# Side-chain replacements in a minibinder against an OmpA family protein

The starting design was a 64-residue helical minibinder directed at a bacterial OmpA family protein. All structures were models, and the effect of each change on binding was computed rather than measured.

Target sequence: MIVQQKGRIEALDSALKKKLLERVEELEKYASDFFGRLREVFANNPDIKVVGDRFVFQSEVLFASGEATLSAAGGGDLDKFAAVYRQLASRLPADLPVIIEVQGHTDRVPVRGRFPSNWELSTARAQQVVNYLIQQGIPPERLAAVGMAEYHPIDPADNAEAYRRNRRIELKITSR

Starting design: MSEREKVLERFRKDLARGLFLYHASGDRRKFDEFIEKVRRKIKDPEDRRDFEEMAELFIKKFFR

This is the structural model for those sequences.
């Protein structure tokens, strides 16, 4: 009696684990297709650099110097991203919690004018990108805005070219 | 859903998240690092063994 119930419980437990792992395998196909195709579309786009899980937009393309208002050209590049993302994301199962973390980054030159610091500038820029992506049809629950200021440079050198590379928005596609 | 089922479903979501991080980066180390992070946070030894078993089975099938 007890041995029979224990065997039944173990068989049900094994079946549950197998079913759950089959679900992970299904999600693998969607994740692989999603990232593979997303990278493929942007691989040769001169305005969007693809680095691992990040899509990098230079701030000078998106915004005027020291401002958080998107330029027309910046809107165009974000439109391309949003359109491709929506097409591919429509195939993702609802239980795969995909998040686009929008990170604002600056160089180390102190901001002057409207914003008290690079914290406010980078956060405001990230917020504007999030607002724009919502307008372009990305669900708000898939988005987060993060200001990183100057403390995460991709190029720590003290020169103009390094500063240009550090002034960027990163769209990090991750899971919550 | 039973408490047991809730725990195993959480592990499924953890594996799916690790898999997503792998595909996002193209780097197997991102999967491995995330899975180890999850494993360390599991306090119940029986739950930890269940997670390790599920992860091992998936890794053997997917990462050969």

The binder lay along a target helix, touching it with helices 1 and 3. From helix 1, L8, R12 and L15 covered the target's L16, L20 and V24, while R4 and R12 formed salt bridges with its D13 and D95, respectively. Farther along, binder F20 nestled among target F35, L96, V98 and I173, and binder H23 and A24 made hydrogen bonds nearby. Helix 3 added nonpolar contacts through M54, L57 and F58, and salt bridges to target K17 and E25. Each trial altered the best design so far, called the parent.

Trial 1. The replacement R12K, in helix 1, gave higher predicted affinity. Like arginine, lysine lay across target L20, R23 and V24 and formed a salt bridge with target D95, but its charge no longer sat close to that of R23. Relief of this repulsion probably explained the gain. The variant became the parent.

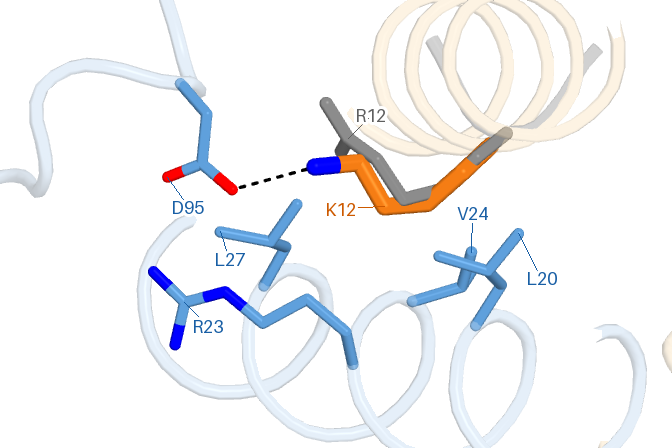
R12K beside target L20, R23, V24 and D95, with the old side chain gray, the new one orange and target residues blue. The close-ups each come from a single predicted structure, whose polar contacts are dashed; the text follows the consensus of the predictions, so the two can differ.

Trial 2. With F11M and R17K together in helix 1, the design outperformed the parent in silico. Binder F11 had made no steady contact, and methionine only grazed target L20. Lysine at position 17 stayed against target S175 but gave up arginine's contact and hydrogen bond with target R176. These contacts offered no clear explanation, and neither replacement could be credited alone. Both were carried forward.

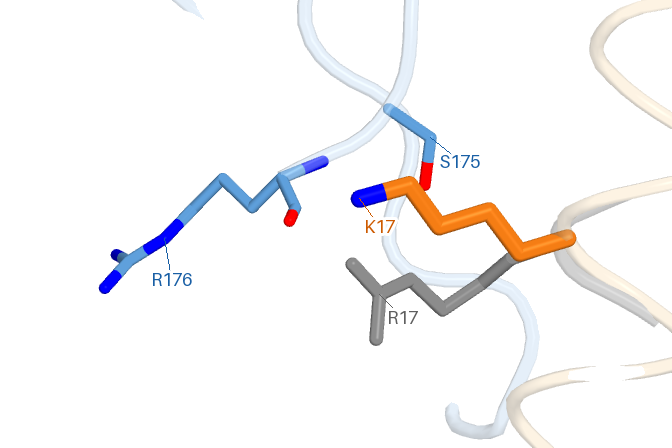
R17K with target S175 and R176.

Trial 3. Predicted binding was much weaker with A16R in helix 1. Alanine had rested against target L27. Arginine kept that contact, reached target L96 and P97, and hydrogen-bonded to the backbone of target D95. The added contacts may not have repaid the cost of fitting a large, charged group into nonpolar surroundings.

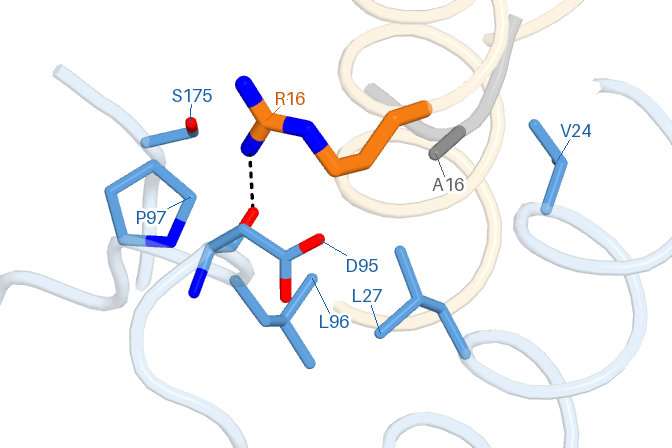
A16R among target V24, L27, D95, L96 and P97.

Trial 4. Combining F20H in helix 1 with F62Y in helix 3 left predicted affinity far lower. The variant could not be placed reliably on the target. In the parent, F20 had filled the hydrophobic pocket by target F35, and F62 had touched target E28. A more polar ring in that pocket was a plausible cause, although F62Y could have contributed.

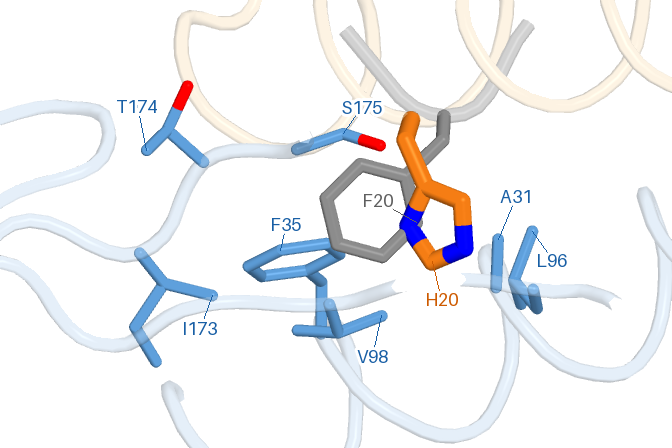
F20H laid onto the parent's pose, near target F35, L96, V98 and I173.

Trial 5. A variant carrying R4P and L8F, both in helix 1, underperformed badly in silico. Proline lost the salt bridge to target D13 and merely brushed target L16. Phenylalanine kept leucine's contacts with target L16, K17 and L20 and added D13. The missing bridge, proline's tendency to disturb helices, or the bulkier ring could each have been responsible.

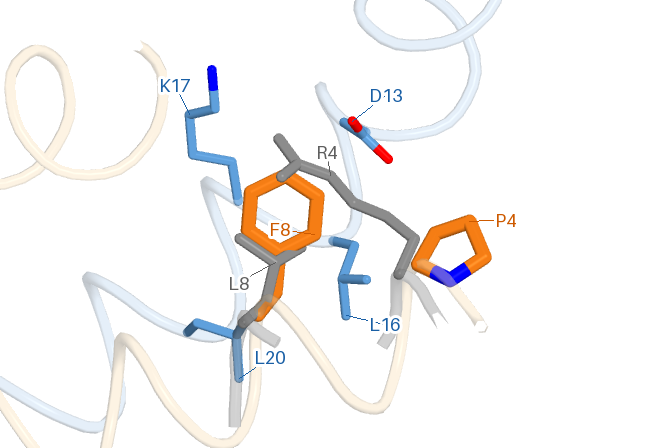
R4P and L8F opposite target D13, L16, K17 and L20.

Trial 6. R4K gave weaker predicted binding. Lysine still touched target D13 and no longer sat near the like charge of target K17, but it did not form the salt bridge. Arginine's longer reach and broad guanidinium group apparently mattered here, beyond its positive charge.

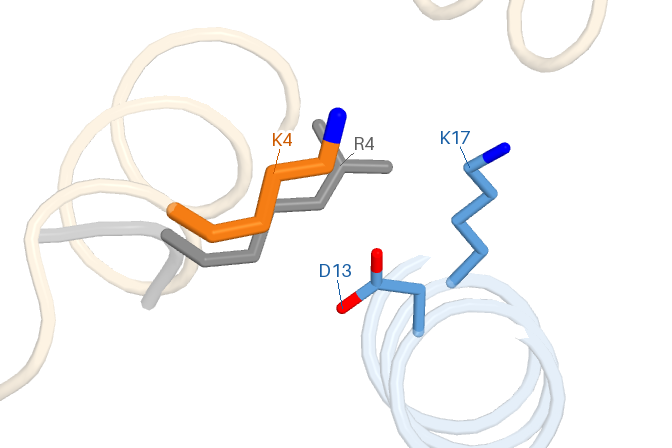
R4K with target D13 and K17.

Trial 7. When A16N and F20Q were introduced together, predicted affinity was much lower. No dependable binding position emerged. Both replacements put polar amides where nonpolar side chains had met target L27 and the F35 pocket. Burying amides without hydrogen-bond partners is costly, which may explain the result, though their separate effects remained unknown.

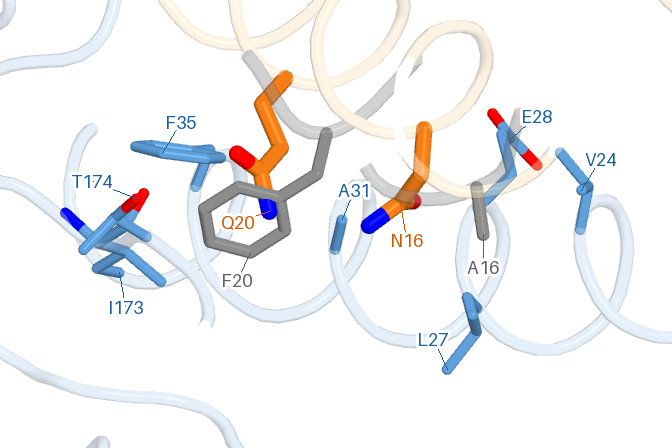
A16N and F20Q near target L27, A31, F35 and I173.

Trial 8. The R4Y variant underperformed the parent in silico. Tyrosine lay against target R8 and made no salt bridge to target D13. Binder E46 and D47 gained salt bridges to that same arginine, while binder L8 lost target K17 and L20. As with lysine, giving up the D13 bridge seemed costly, despite the new pairings.

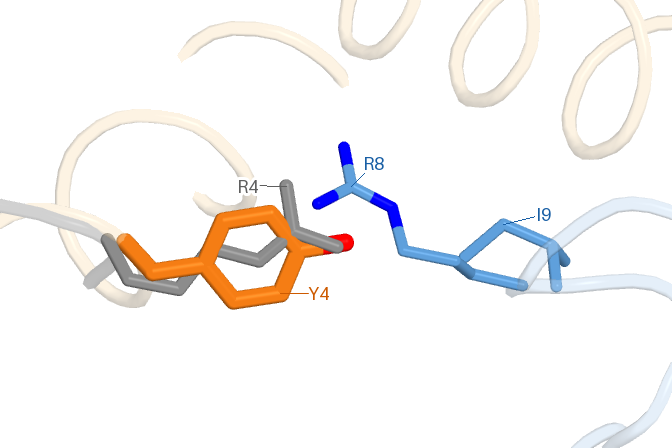
R4Y near target R8 and I9, with the parent laid onto the new pose.

Trial 9. Predicted affinity was lower after K17T in the binder. Threonine touched target P97 in place of S175, and binder F20 lost target L96, T174 and S175 while gaining F34. The short, branched side chain may have changed how this part of helix 1 settled against the pocket.

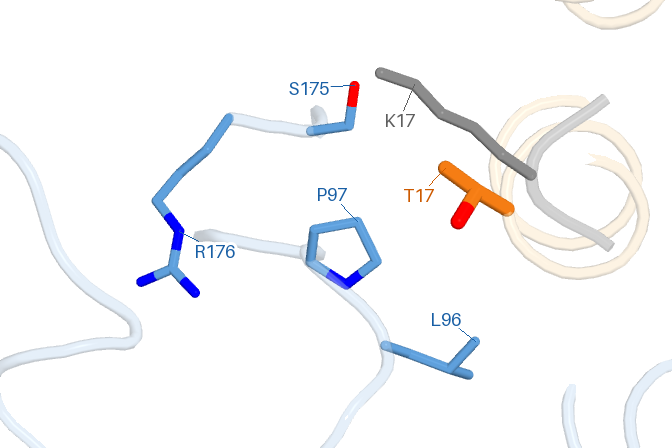
K17T with target L96, P97, S175 and R176.

Trial 10. K12L made predicted binding far weaker. Leucine retained target R23 and V24 but lost L20 and the salt bridge to D95. The whole binder shifted, and its R4 parted from target D13. Lysine's charged tip had probably helped to hold helix 1 in register.

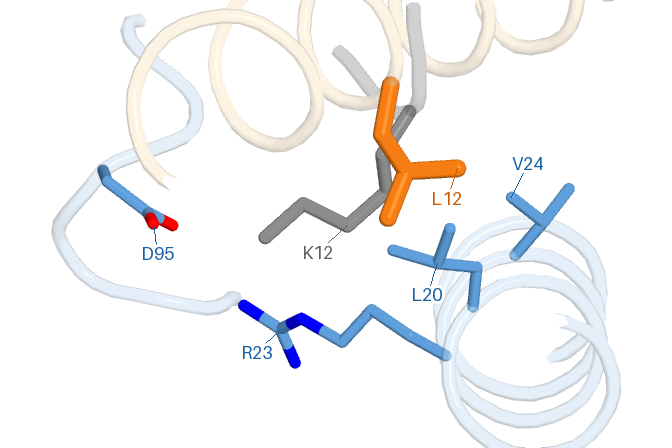
K12L beside target L20, R23, V24 and D95.

Trial 11. With K17Y, the binder underperformed the parent by a wide margin in silico. Tyrosine kept the contact with target S175 and added a hydrogen bond to target T174, but binder F20 lost its own contact with T174. Both threonine and tyrosine had thus altered the seating of F20, suggesting that a slender, flexible neighbour suited it better.

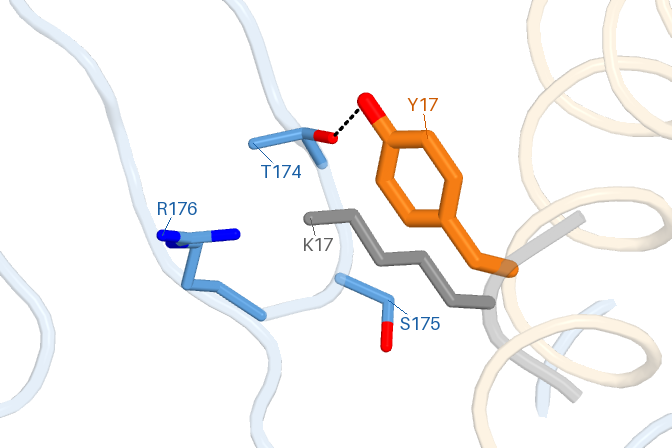
K17Y with target T174, S175 and R176.

Trial 12. The pair L8A and K12H gave much lower predicted affinity. Alanine lost target L16 and K17 and scarcely reached L20. Histidine preserved lysine's packing but lacked the bridge to target D95. Binder L15 and A16 also lost their contacts. Reduced nonpolar burial and the missing charge pair may both have mattered.

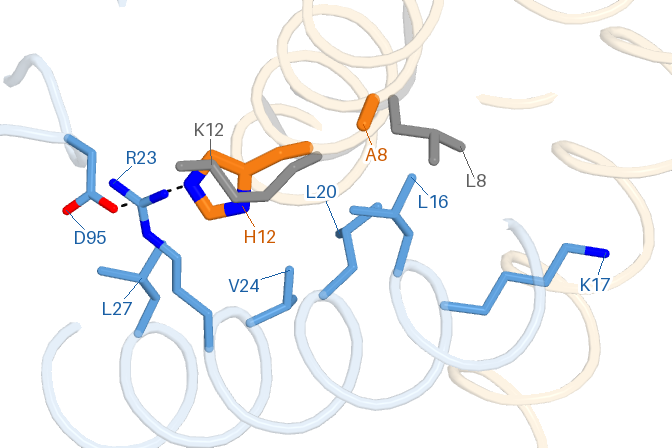
L8A and K12H facing target L16, K17, L20, R23, V24 and D95.

Trial 13. F62L, near the end of helix 3, produced stronger predicted binding. Leucine touched target E28 just as phenylalanine had, so the contacts did not explain the improvement. A smaller side chain with good helix propensity may simply have fitted this edge better. This variant became the parent.

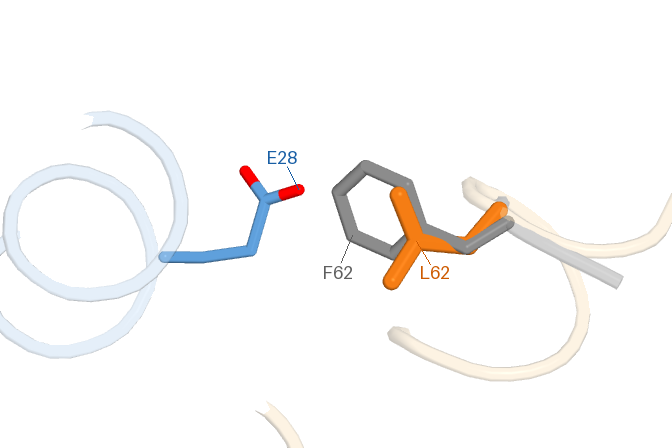
F62L beside target E28.

Trial 14. Predicted affinity was far lower with K12F. The ring covered target L20 and V24 but lost R23 and the D95 salt bridge, and binder M54 came away from target L20 and L21. As with leucine, hydrophobicity seemed a poor substitute for a long side chain with a charged end.

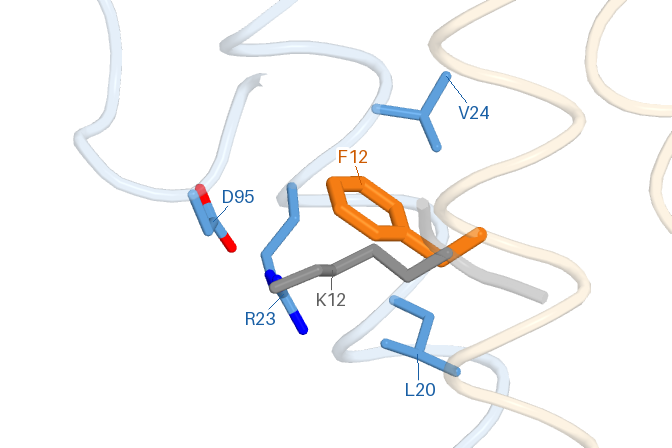
K12F beside target L20, R23, V24 and D95.

Trial 15. The charge reversal K12E underperformed in silico. Glutamate kept the contacts with target L20, R23 and V24, and formed a salt bridge to R23 in place of D95. The penalty was smaller than for leucine or phenylalanine, suggesting that either charge pair was useful, with lysine to D95 preferred.

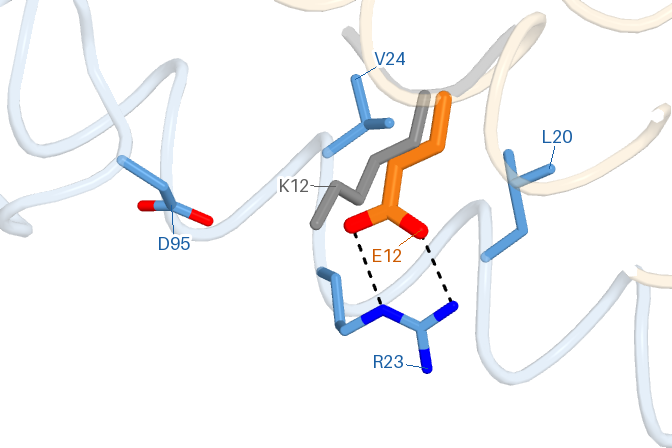
K12E beside target L20, R23, V24 and D95.

Trial 16. D50Y, in helix 3, led to much weaker predicted binding. Aspartate had formed a salt bridge with target K17 while lying near the like charge of target D13. Tyrosine removed both interactions and simply leaned on K17. The bridge was apparently worth more than relief from the repulsion, though the ring's bulk may also have hurt.

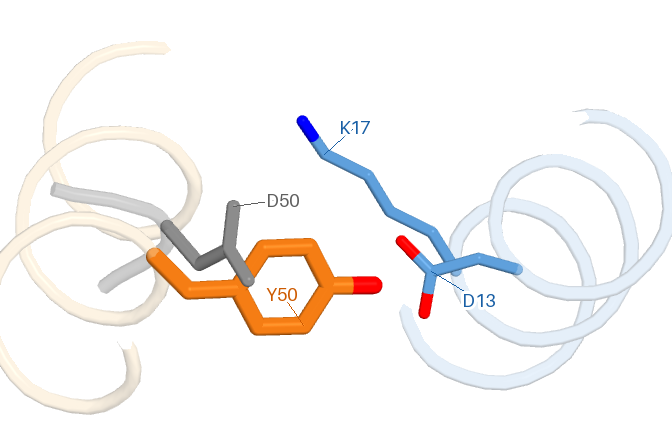
D50Y with target D13 and K17.

Trial 17. Together, L15K in helix 1 and D50P in helix 3 gave far lower predicted affinity. The modelled complex was too uncertain for its contacts to be read. Lysine put a charge where leucine had met target V24, while proline removed the partner of target K17 and risked distorting helix 3. Either could have been damaging.

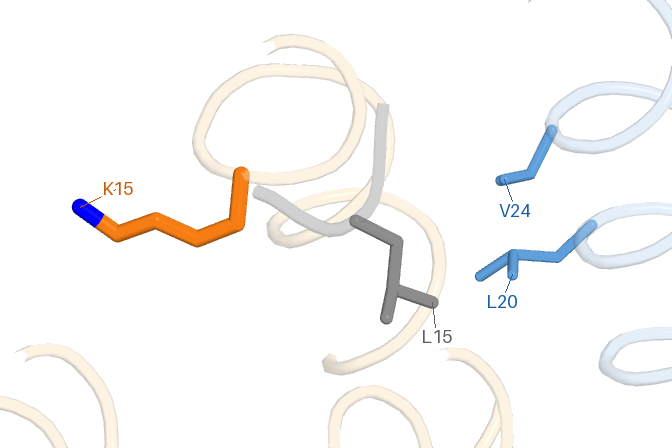
L15K laid onto the parent's pose, near target L20 and V24.

Trial 18. With K61R in helix 3, predicted affinity was essentially unchanged. Lysine had formed a salt bridge with target E25, whereas arginine paired with target E28, a helical turn away. One bridge appeared to compensate for the other, and the parent was retained.

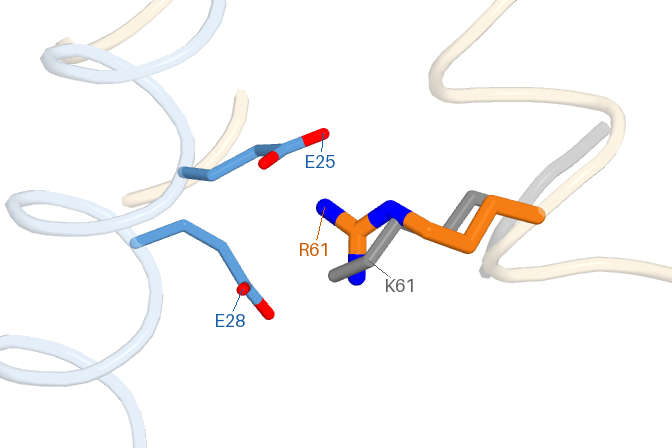
K61R with target E25 and E28.

The best design was that of trial 13, carrying F11M, R12K, R17K and F62L. Its interface was modelled with confidence, and its predicted binding was much stronger than that of the starting design.

Final design: MSEREKVLERMKKDLAKGLFLYHASGDRRKFDEFIEKVRRKIKDPEDRRDFEEMAELFIKKLFR

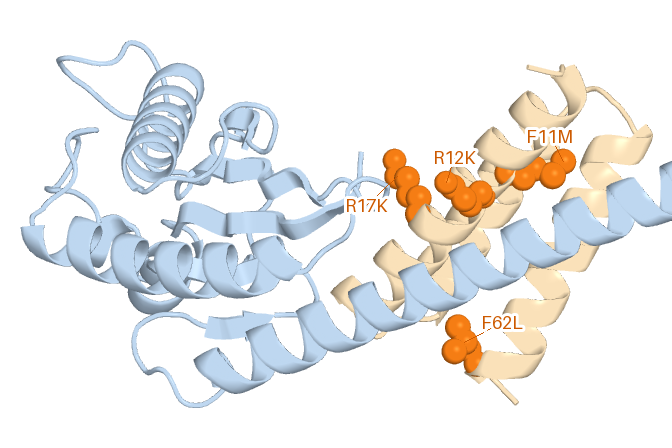
The final complex, with the target pale blue, the binder pale orange and side chains that differ from the start as orange spheres.

For this target, the predictions favored a nonpolar contact strip bordered by well-placed charges. Binder L8, L15, M54 and F58 covered the stretch from target L16 to V24, and F20 filled the pocket by target F35, next to the hydrogen bonds of binder H23 and A24. The case for L8, L15 and F20 rested on their contacts and on paired replacements, while the others were never varied.

Single replacements favored arginine at binder position 4 for target D13, lysine at 12 for target D95, and aspartate at 50 for target K17. They also favored small alanine at 16, flexible lysine at 17, and leucine over phenylalanine at 62. Position 61 accepted either lysine or arginine. The changes to avoid were hydrophobic substitutes for the salt bridges at 4, 12 and 50, bulky side chains at 16 and 17 such as arginine and tyrosine, respectively, and, less certainly, prolines in the helices or polar groups at the nonpolar contacts.